A binder for this site on a GntR family transcriptional regulator from Thalassospira faces a problem of mixed chemistry. The surface is mostly helical, with leucine, methionine and isoleucine side chains lying beside acidic and basic ones. Covering the greasy parts is favorable, but a charged group that loses its water generally needs a polar partner in return. All structures and binding effects described here came from computation, with none measured.

Target sequence: MSSSTVAETVYNEIRDDILYGELQPGVKLKLEALRERYSVGVNTLREVLNRLVASGFVFVEGQKGFRVVETSPSNFMELTAMRLLLERDGLAASIKHGDVEWEARVAAAHHKLAAVEKQMLNQDSRDLTVRWSQYDREFHQALISACGSNLHMRLHHEIFDQFRRYVVIELKTHGFRAQEIIDEHREICELSLARDLDGAIAKLTDHIETYRRRSQH

Starting design, a minibinder of 67 residues: MDLEDLERRYEHLQDLRNALQKYMSSSRFASADSSFREFARNQLNQLEEEQRHIKRLYEAMKRAQRQ

Modelled complex:
């Protein structure tokens, strides 16, 4: 197994532990403890931790090493604002310029998300929750994927990955109860594929802001 | 990839830059975590750099067409 394959596996394991809260917000990431926990060499671990810094899950605390990024209501609001900025602009561009390949990507991403959401109506597990958050990101990425900018897509990916922690916290705390969420994703998909720009943007905006309100007071 | 595509990409990045700068001028952003503010500034720098790259490609292609 190549070191890049090992690095990818360890990256995903640490990321998922952060997402699900087994590596808690604000905790110091001691290199020796991580080497033992994930059975990985120091060079690979440094590579992985630097990728986690770039992804916004971990930050460097001066010369004191690495720490999991904190969660807070203000950070959630900041990430929500960035999501709205990136997704509204990206969806508008995608509806105007997207071709049949874009339509196929949106339909396929929605199909995968809908399948996991159907399972979540009857089941509650870490694996299903983490999978849902991945498919949720992929759906929103697909919607904006015809925007014509790889940088826009990378920015959205980074913001959404930080946002995923809050989604996973909400699901752990309150469960997945929402036929409403399933219906919202379907409606966004249908409006986007119908090229109804105003309808799609309004529904997407309402979807993101309604989630924010349900997750806070 | 042609000049029209480069123009479209440039305009799209300009729109995104304008939106990000508007957010970064808000009081909510001023109150944000220092790590989030640093992240946002880095994203703005990357957008500006990509836009400069597209402009250079556009000018190079325009010179090649005149030759």
């Amino acid at each position: 197994m190549s070191s890049s394959t090992v690095a990818e596996t360890v990256y995903n394991e640490i990321r998922d532990d952060i997402l699900y809260g087994e590596l808690q917000p604000g905790v110091k990431l001691k290199l020796e403890a991580l080497r033992e926990r994930y059975s990985v060499g120091v060079n690979t671990l440094r590579e992985v931790l630097n990728r986690l810094v770039a992804s916004g899950f971990v930050f460097v605390e001066g010369q004191k090493g690495f720490r999991v990024v904190e969660t807070s209501p203000s950070n959630f609001m900041e990430l929500t604002a960035m999501r709205l900025l990136l997704e509204r602009d990206g969806l508008a561009a995608s509806i105007k310029h997207g071709d049949v390949e874009w339509e196929a990507r949106v339909a396929a991403a929605h199909h995968k998300l809908a399948a996991v959401e159907k399972q979540m109506l009857n089941q509650d597990s870490r694996d299903l929750t983490v999978r849902w958050s991945q498919y949720d990101r992929e759906f929103h990425q697909a919607l904006i994927s015809a925007c014509g900018s790889n940088l826009h897509m990378r920015l959205h990916h980074e913001i959404f990955d930080q946002f995923r922690r809050y989604v996973v916290i909400e699901l752990k705390t309150h469960g997945f109860r929402a036929q409403e969420i399933i219906d919202e994703h379907r409606e966004i998909c249908e409006l986007s594929l119908a090229r109804d720009l105003d309808g799609a943007i309004a529904k997407l905006t309402d979807h993101i802001e309604t989630y924010r309100r349900r997750s806070q007071h | 990839m042609d000049l029209e595509d480069l123009e479209r990409r440039y305009e799209h990045l300009q729109d995104l830059r304008n939106a990000l700068q508007k957010y970064m001028s808000s009081s909510r952003f001023a109150s944000a975590d220092s790590s989030f503010r640093e992240f946002a500034r880095n994203q703005l720098n990357q957008l500006e750099e990509e836009q400069r790259h597209i402009k250079r490609l556009y000018e190079a292609m325009k010179r090649a067409q005149r030759q």

## Trial 1: F36Q

The binder's Phe36, in its third helix, rested against the target's Glu78 and Met82. With F36Q, the design was less likely to bind, by the model, and no reliable pose emerged. A polar amide was probably a poor substitute for an aromatic ring against methionine.

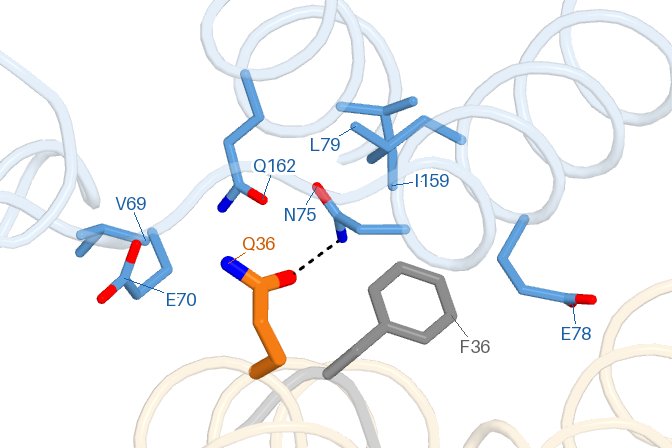
F36Q near the target's Asn75, Glu78 and Leu79, with the old side chain gray, the new one orange and target residues blue. In every panel, a dashed line is a polar contact in that particular model; the discussion ignores those that don't recur across predictions.

## Trial 2: L16I and F36Y

L16I altered a first-helix leucine that touched the target's Leu85, Leu86 and His152, while F36Y added a hydroxyl to the ring lying on Glu78 and Met82. The pair was inferior to the start by the score. The variant could not be placed with confidence, and neither change could be blamed individually.

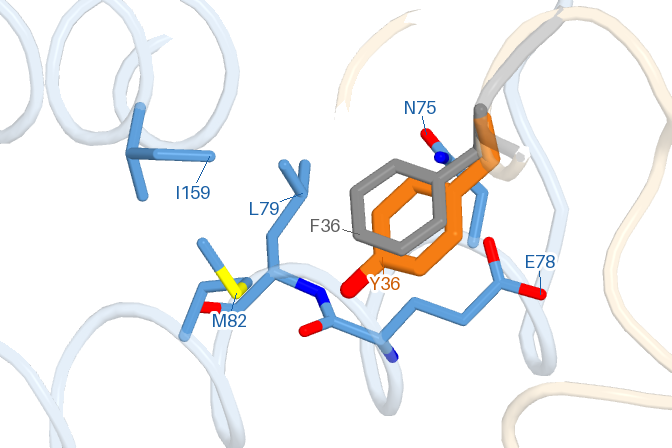
F36Y, with the variant laid onto the earlier design's pose, near the target's Glu78, Leu79 and Met82.

## Trial 3: A19V

A19V enlarged a first-helix alanine that met the target's Leu85. The model rated binding less likely and gave no dependable pose. Valine branches right beside the backbone, which may have suited the helix or the local fit poorly.

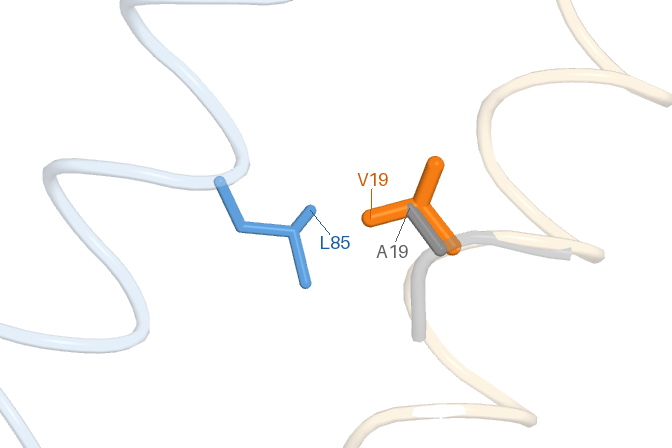
A19V beside the target's Leu85.

## Trial 4: H12V

The binder's His12, in the first helix, hydrogen-bonded to the target's Asp89 and His152. H12V proved inferior by the score, again with an uncertain placement. Valine's side chain cannot form hydrogen bonds, so those polar groups presumably lost a useful partner.

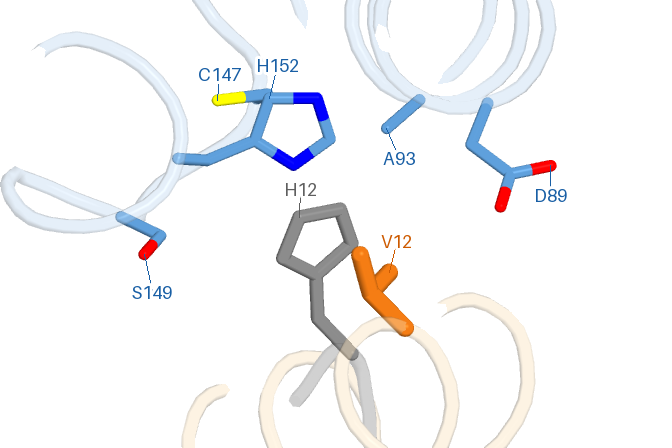
H12V near the target's Asp89, Cys147 and His152.

## Trial 5: F36L

F36L put an aliphatic side chain in place of the ring that covered the target's Glu78 and Met82. By the model, this design was less likely to bind than the start. No trustworthy pose was found, and the result suggested that hydrophobicity alone was not enough here.

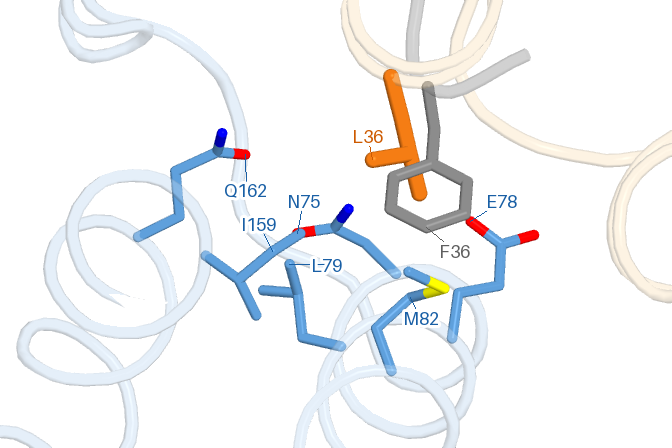
F36L near the target's Glu78, Leu79 and Met82.

## Trial 6: L47V

L47V shortened a third-helix leucine that leaned on the target's Leu151. The result was far superior by the score and became the best design so far. Valine still touched Leu151, while the binder's Leu16 lost contact with the target's Leu86. These contacts did not explain so large a gain.

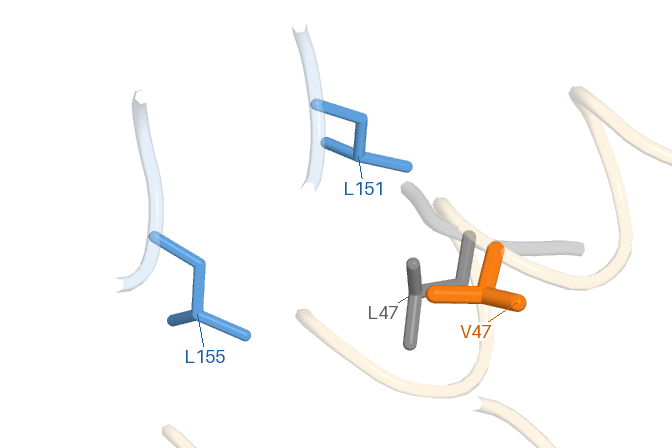
L47V beside the target's Leu151 and Leu155.

## Trial 7: Q43M and Q46E

Q43M and Q46E replaced third-helix glutamines that lay against the target's Leu155 and Leu151, respectively. Together they made binding more likely, by the model, and both were carried forward.

Met43 reached the target's Met82 and Ile159 as well as Leu155. Glu46 stayed on Leu151 and formed a salt bridge with Arg154, and the binder's His12 gained packing and a hydrogen bond with Asp89. A flexible nonpolar chain among greasy residues and an acid beside an arginine were both plausible contributors, but their shares could not be separated.

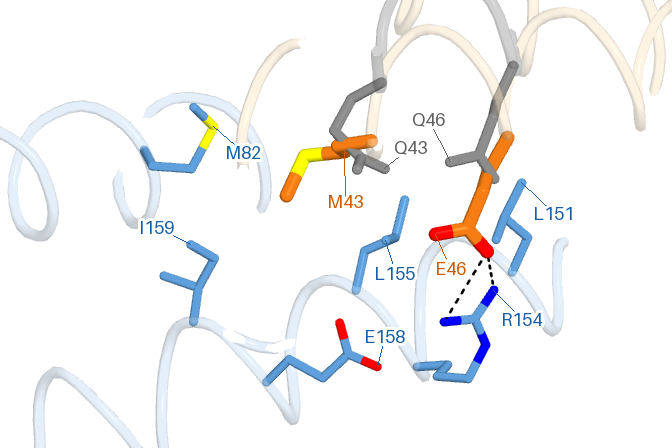
Q43M and Q46E near the target's Met82, Leu151, Arg154, Leu155 and Ile159.

## Trial 8: F39L

The binder's Phe39, also in the third helix, sat against the target's Ile159. F39L was superior by the score and joined the best design so far. Leucine only grazed Ile159 and Gln162, but the binder's Met43 now reached Leu86, while His12 lost its hydrogen bond to Asp89. Removing the ring may have let the neighboring methionine settle more deeply.

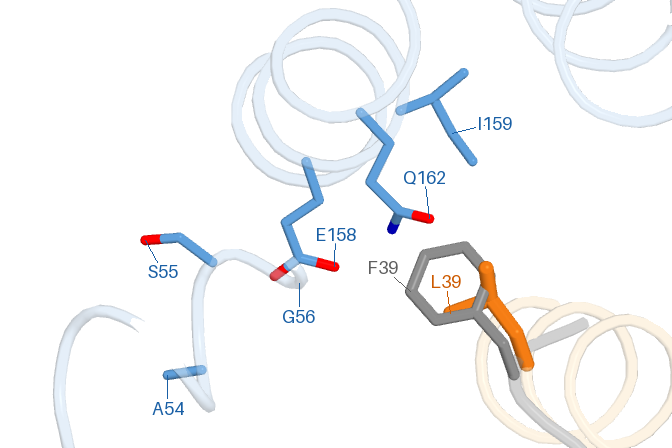
F39L near the target's Glu158, Ile159 and Gln162.

## Trial 9: Q14E and F36Y

Q14E altered a first-helix residue with no lasting target contact, and F36Y again modified the ring on the target's Glu78 and Met82. The model judged this variant less likely to bind than the best design so far.

Glu14 stayed clear of the target, and Tyr36 added contact with Leu79. Around the target's Glu78, the binder's Tyr23 gained a hydrogen bond and Arg28 a salt bridge, but Asp33 lost a backbone hydrogen bond. This rearrangement may have been costly, though the trial alone could not assign the cause.

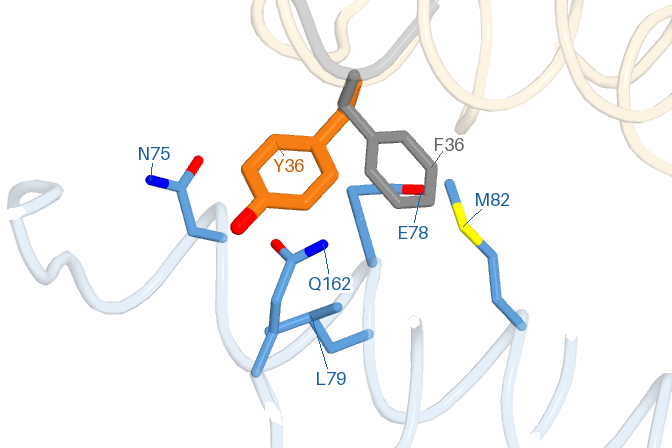
F36Y near the target's Glu78, Leu79 and Met82.

## Trial 10: E11D

E11D shortened a first-helix glutamate that had no consistent contact with the target. The design was about equal by the score, and the change was not kept. Aspartate likewise made no steady contact and preserved the charge, which probably explained the indifference.

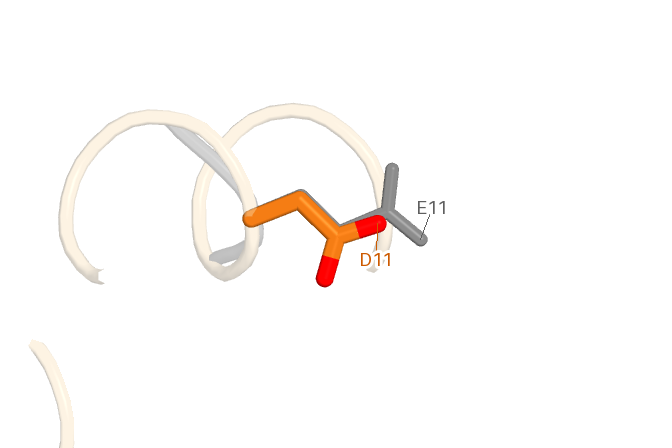
E11D, with no target residue close enough to be drawn.

## Trial 11: H12N

In the best design so far, His12 pressed against the target's Asp89 and hydrogen-bonded to His152. H12N left the design less likely to bind, by the model. Asparagine gave up those contacts and bonded to the backbone of the target's Cys147. Since valine had also fared worse, the position seemed to need histidine's combination of reach, flat surface and polarity.

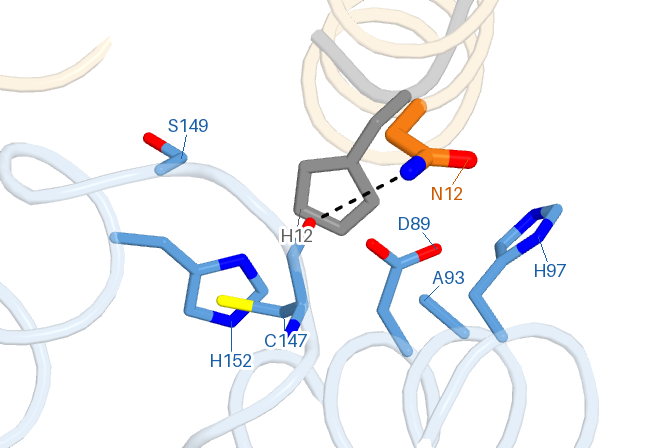
H12N near the target's Asp89, Cys147 and His152.

## Trial 12: R8Q and F36M

R8Q replaced a first-helix arginine lying against the target's His97, and F36M replaced the ring on Glu78 and Met82. By the score, the combination was far inferior.

Gln8 still touched His97. Met36 met Glu78 and Leu79 but left Met82, and the binder's Asp33 lost its backbone hydrogen bond to Glu78. Uncovering Met82 was a plausible cost, although the loss of arginine's charge could also have mattered.

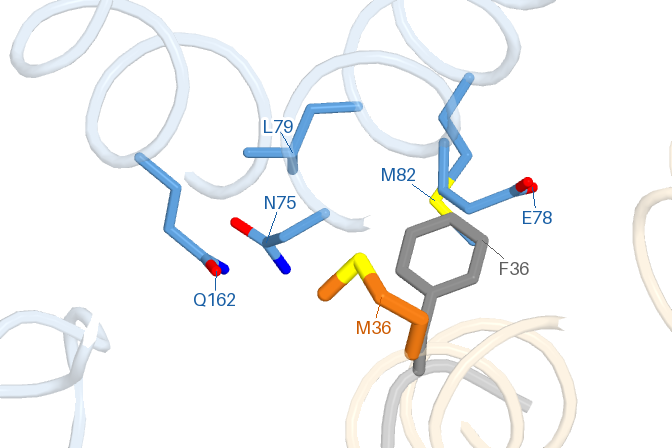
F36M near the target's Glu78, Leu79 and Met82.

## Trial 13: Y23W and A32L

Y23W enlarged a first-helix tyrosine that covered the target's Ala81, Met82 and Leu85, while A32L enlarged a loop alanine touching Glu78. The model found binding far less likely.

Trp23 kept Met82 and hydrogen-bonded to Glu78, but abandoned Ala81 and Leu85. Leu32 touched Ser74 and Glu78. The binder's Phe36 slipped from Met82 to Leu79, and Asp33 traded its backbone bond with Glu78 for a hydrogen bond to Asn75. Added bulk at either position, or both, may have displaced this end of the interface.

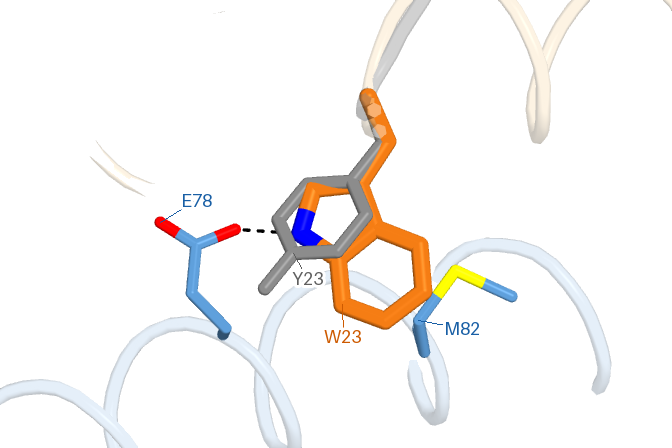
Y23W, with the old binder laid onto the new pose, beside the target's Glu78 and Met82.

## Trial 14: F36Y

Here F36Y was made alone, on the ring that met the target's Glu78 and Met82. It was inferior by the score to the best design so far.

Tyr36 kept both neighbors, added Leu79 and hydrogen-bonded to the backbone of Glu78. The rearrangement from trial 9 recurred, including the loss of the backbone bond made by the binder's Asp33, so tyrosine was sufficient to produce it. Taken together, the variants at position 36 suggested a close fit to an unsubstituted phenyl ring, which extra hydrogen bonds did not replace.

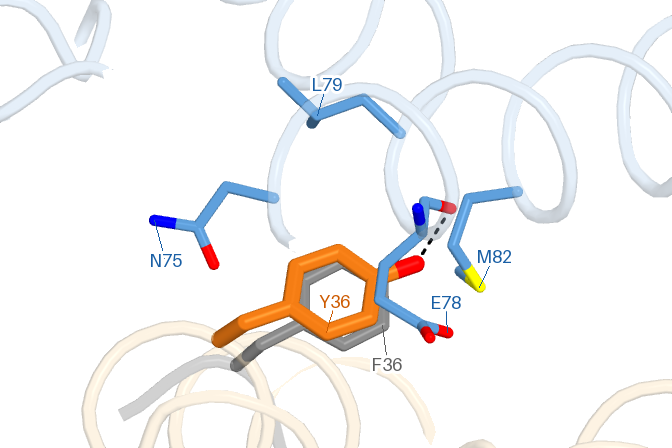
F36Y near the target's Asn75, Glu78, Leu79 and Met82.

## Trial 15: R28N

The binder's Arg28, in the second helix, just brushed the target's Met77 and Ala81. With R28N the design was about as likely to bind, by the model, and arginine was retained. Asparagine made no lasting contact, suggesting that the light touch had contributed little.

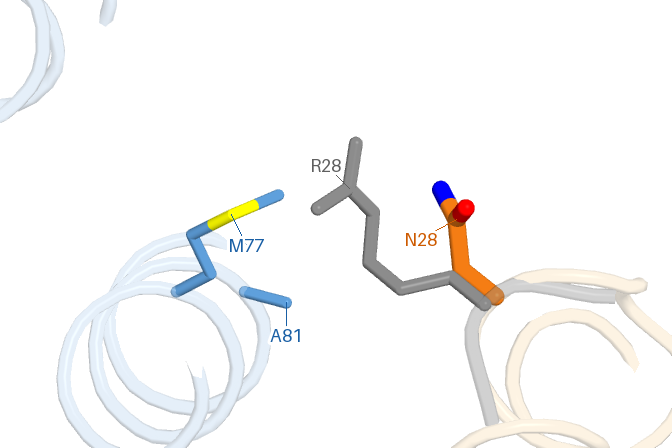
R28N near the target's Met77 and Ala81.

## Trial 16: R9Q and A19H

R9Q changed a first-helix arginine that skimmed the target's Gly148, and A19H changed the alanine on Leu85. This pair was superior by the score, and both changes were carried forward.

Gln9 remained marginal at Gly148. His19 kept Leu85 and also lay against Asp89, hydrogen-bonding to it. Elsewhere, the binder's Leu16 regained Leu86, and Arg28 settled on Met77. Unlike valine, histidine could offer the aspartate a polar partner, which may have helped, though it was never tested without R9Q.

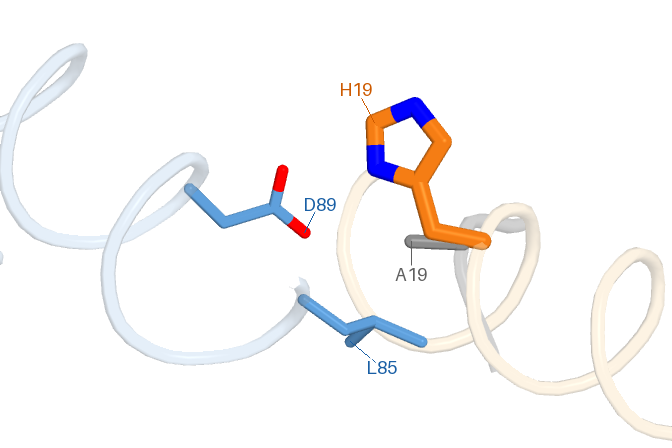
A19H beside the target's Leu85 and Asp89.

## Trial 17: E59R

E59R reversed the charge of a third-helix residue that had no persistent target contact. The model rated binding about equally likely, and the change was dropped. Arginine also stayed away from the target, so its charge probably had little to act on.

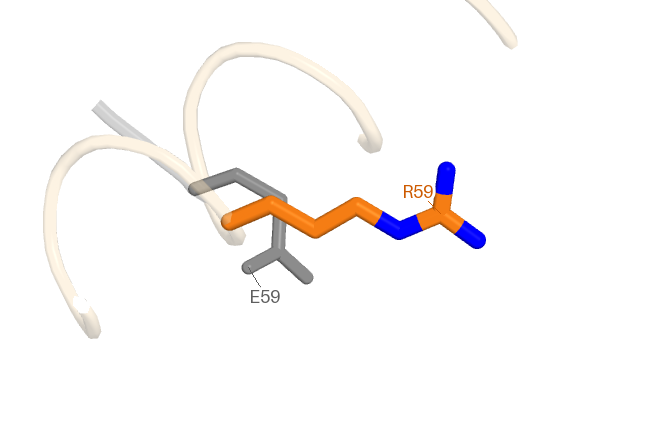
E59R, with no target residue near enough to be shown.

## What this target wants from a binder

The best design overall came from trial 16 and carried R9Q, A19H, F39L, Q43M, Q46E and L47V. It was far more likely to bind than the start, by the model, and its interface was predicted with confidence.

Final design: MDLEDLERQYEHLQDLRNHLQKYMSSSRFASADSSFRELARNMLNEVEEEQRHIKRLYEAMKRAQRQ

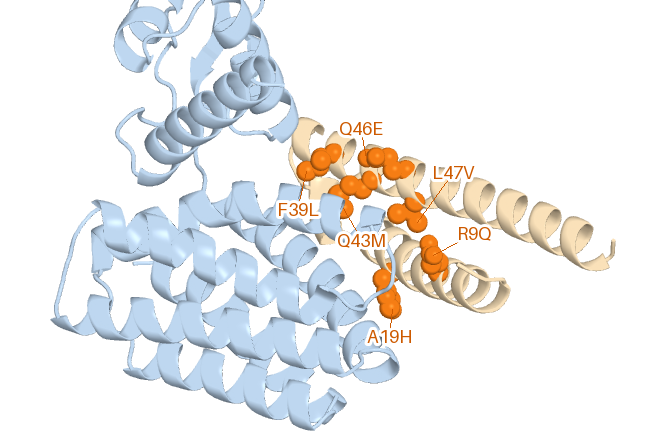
The final complex, with the target pale blue, the binder pale orange and side chains that differ from the start as orange spheres.

The predictions favored a hydrophobic center, with the binder's Leu16, Leu20, Tyr23, Phe36 and Met43 covering the target's Met82, Leu85, Leu86, Leu155 and Ile159. Around it they favored matched polar groups: His12 bonded to the target's His152, His19 to Asp89, and Glu46 paired with Arg154. The support for His19, Met43 and Glu46 came only from paired changes. Smaller nonpolar residues were preferred at binder positions 39 and 47, while the changes tried at 11, 28 and 59 made little difference.

The predictions argued against replacing the binder's Phe36 or His12, placing valine at 19, or enlarging positions 23 and 32 together. New hydrogen bonds near the target's Glu78 were no guarantee of better predicted binding, as they repeatedly appeared in inferior designs that had lost the backbone bond between the binder's Asp33 and that residue.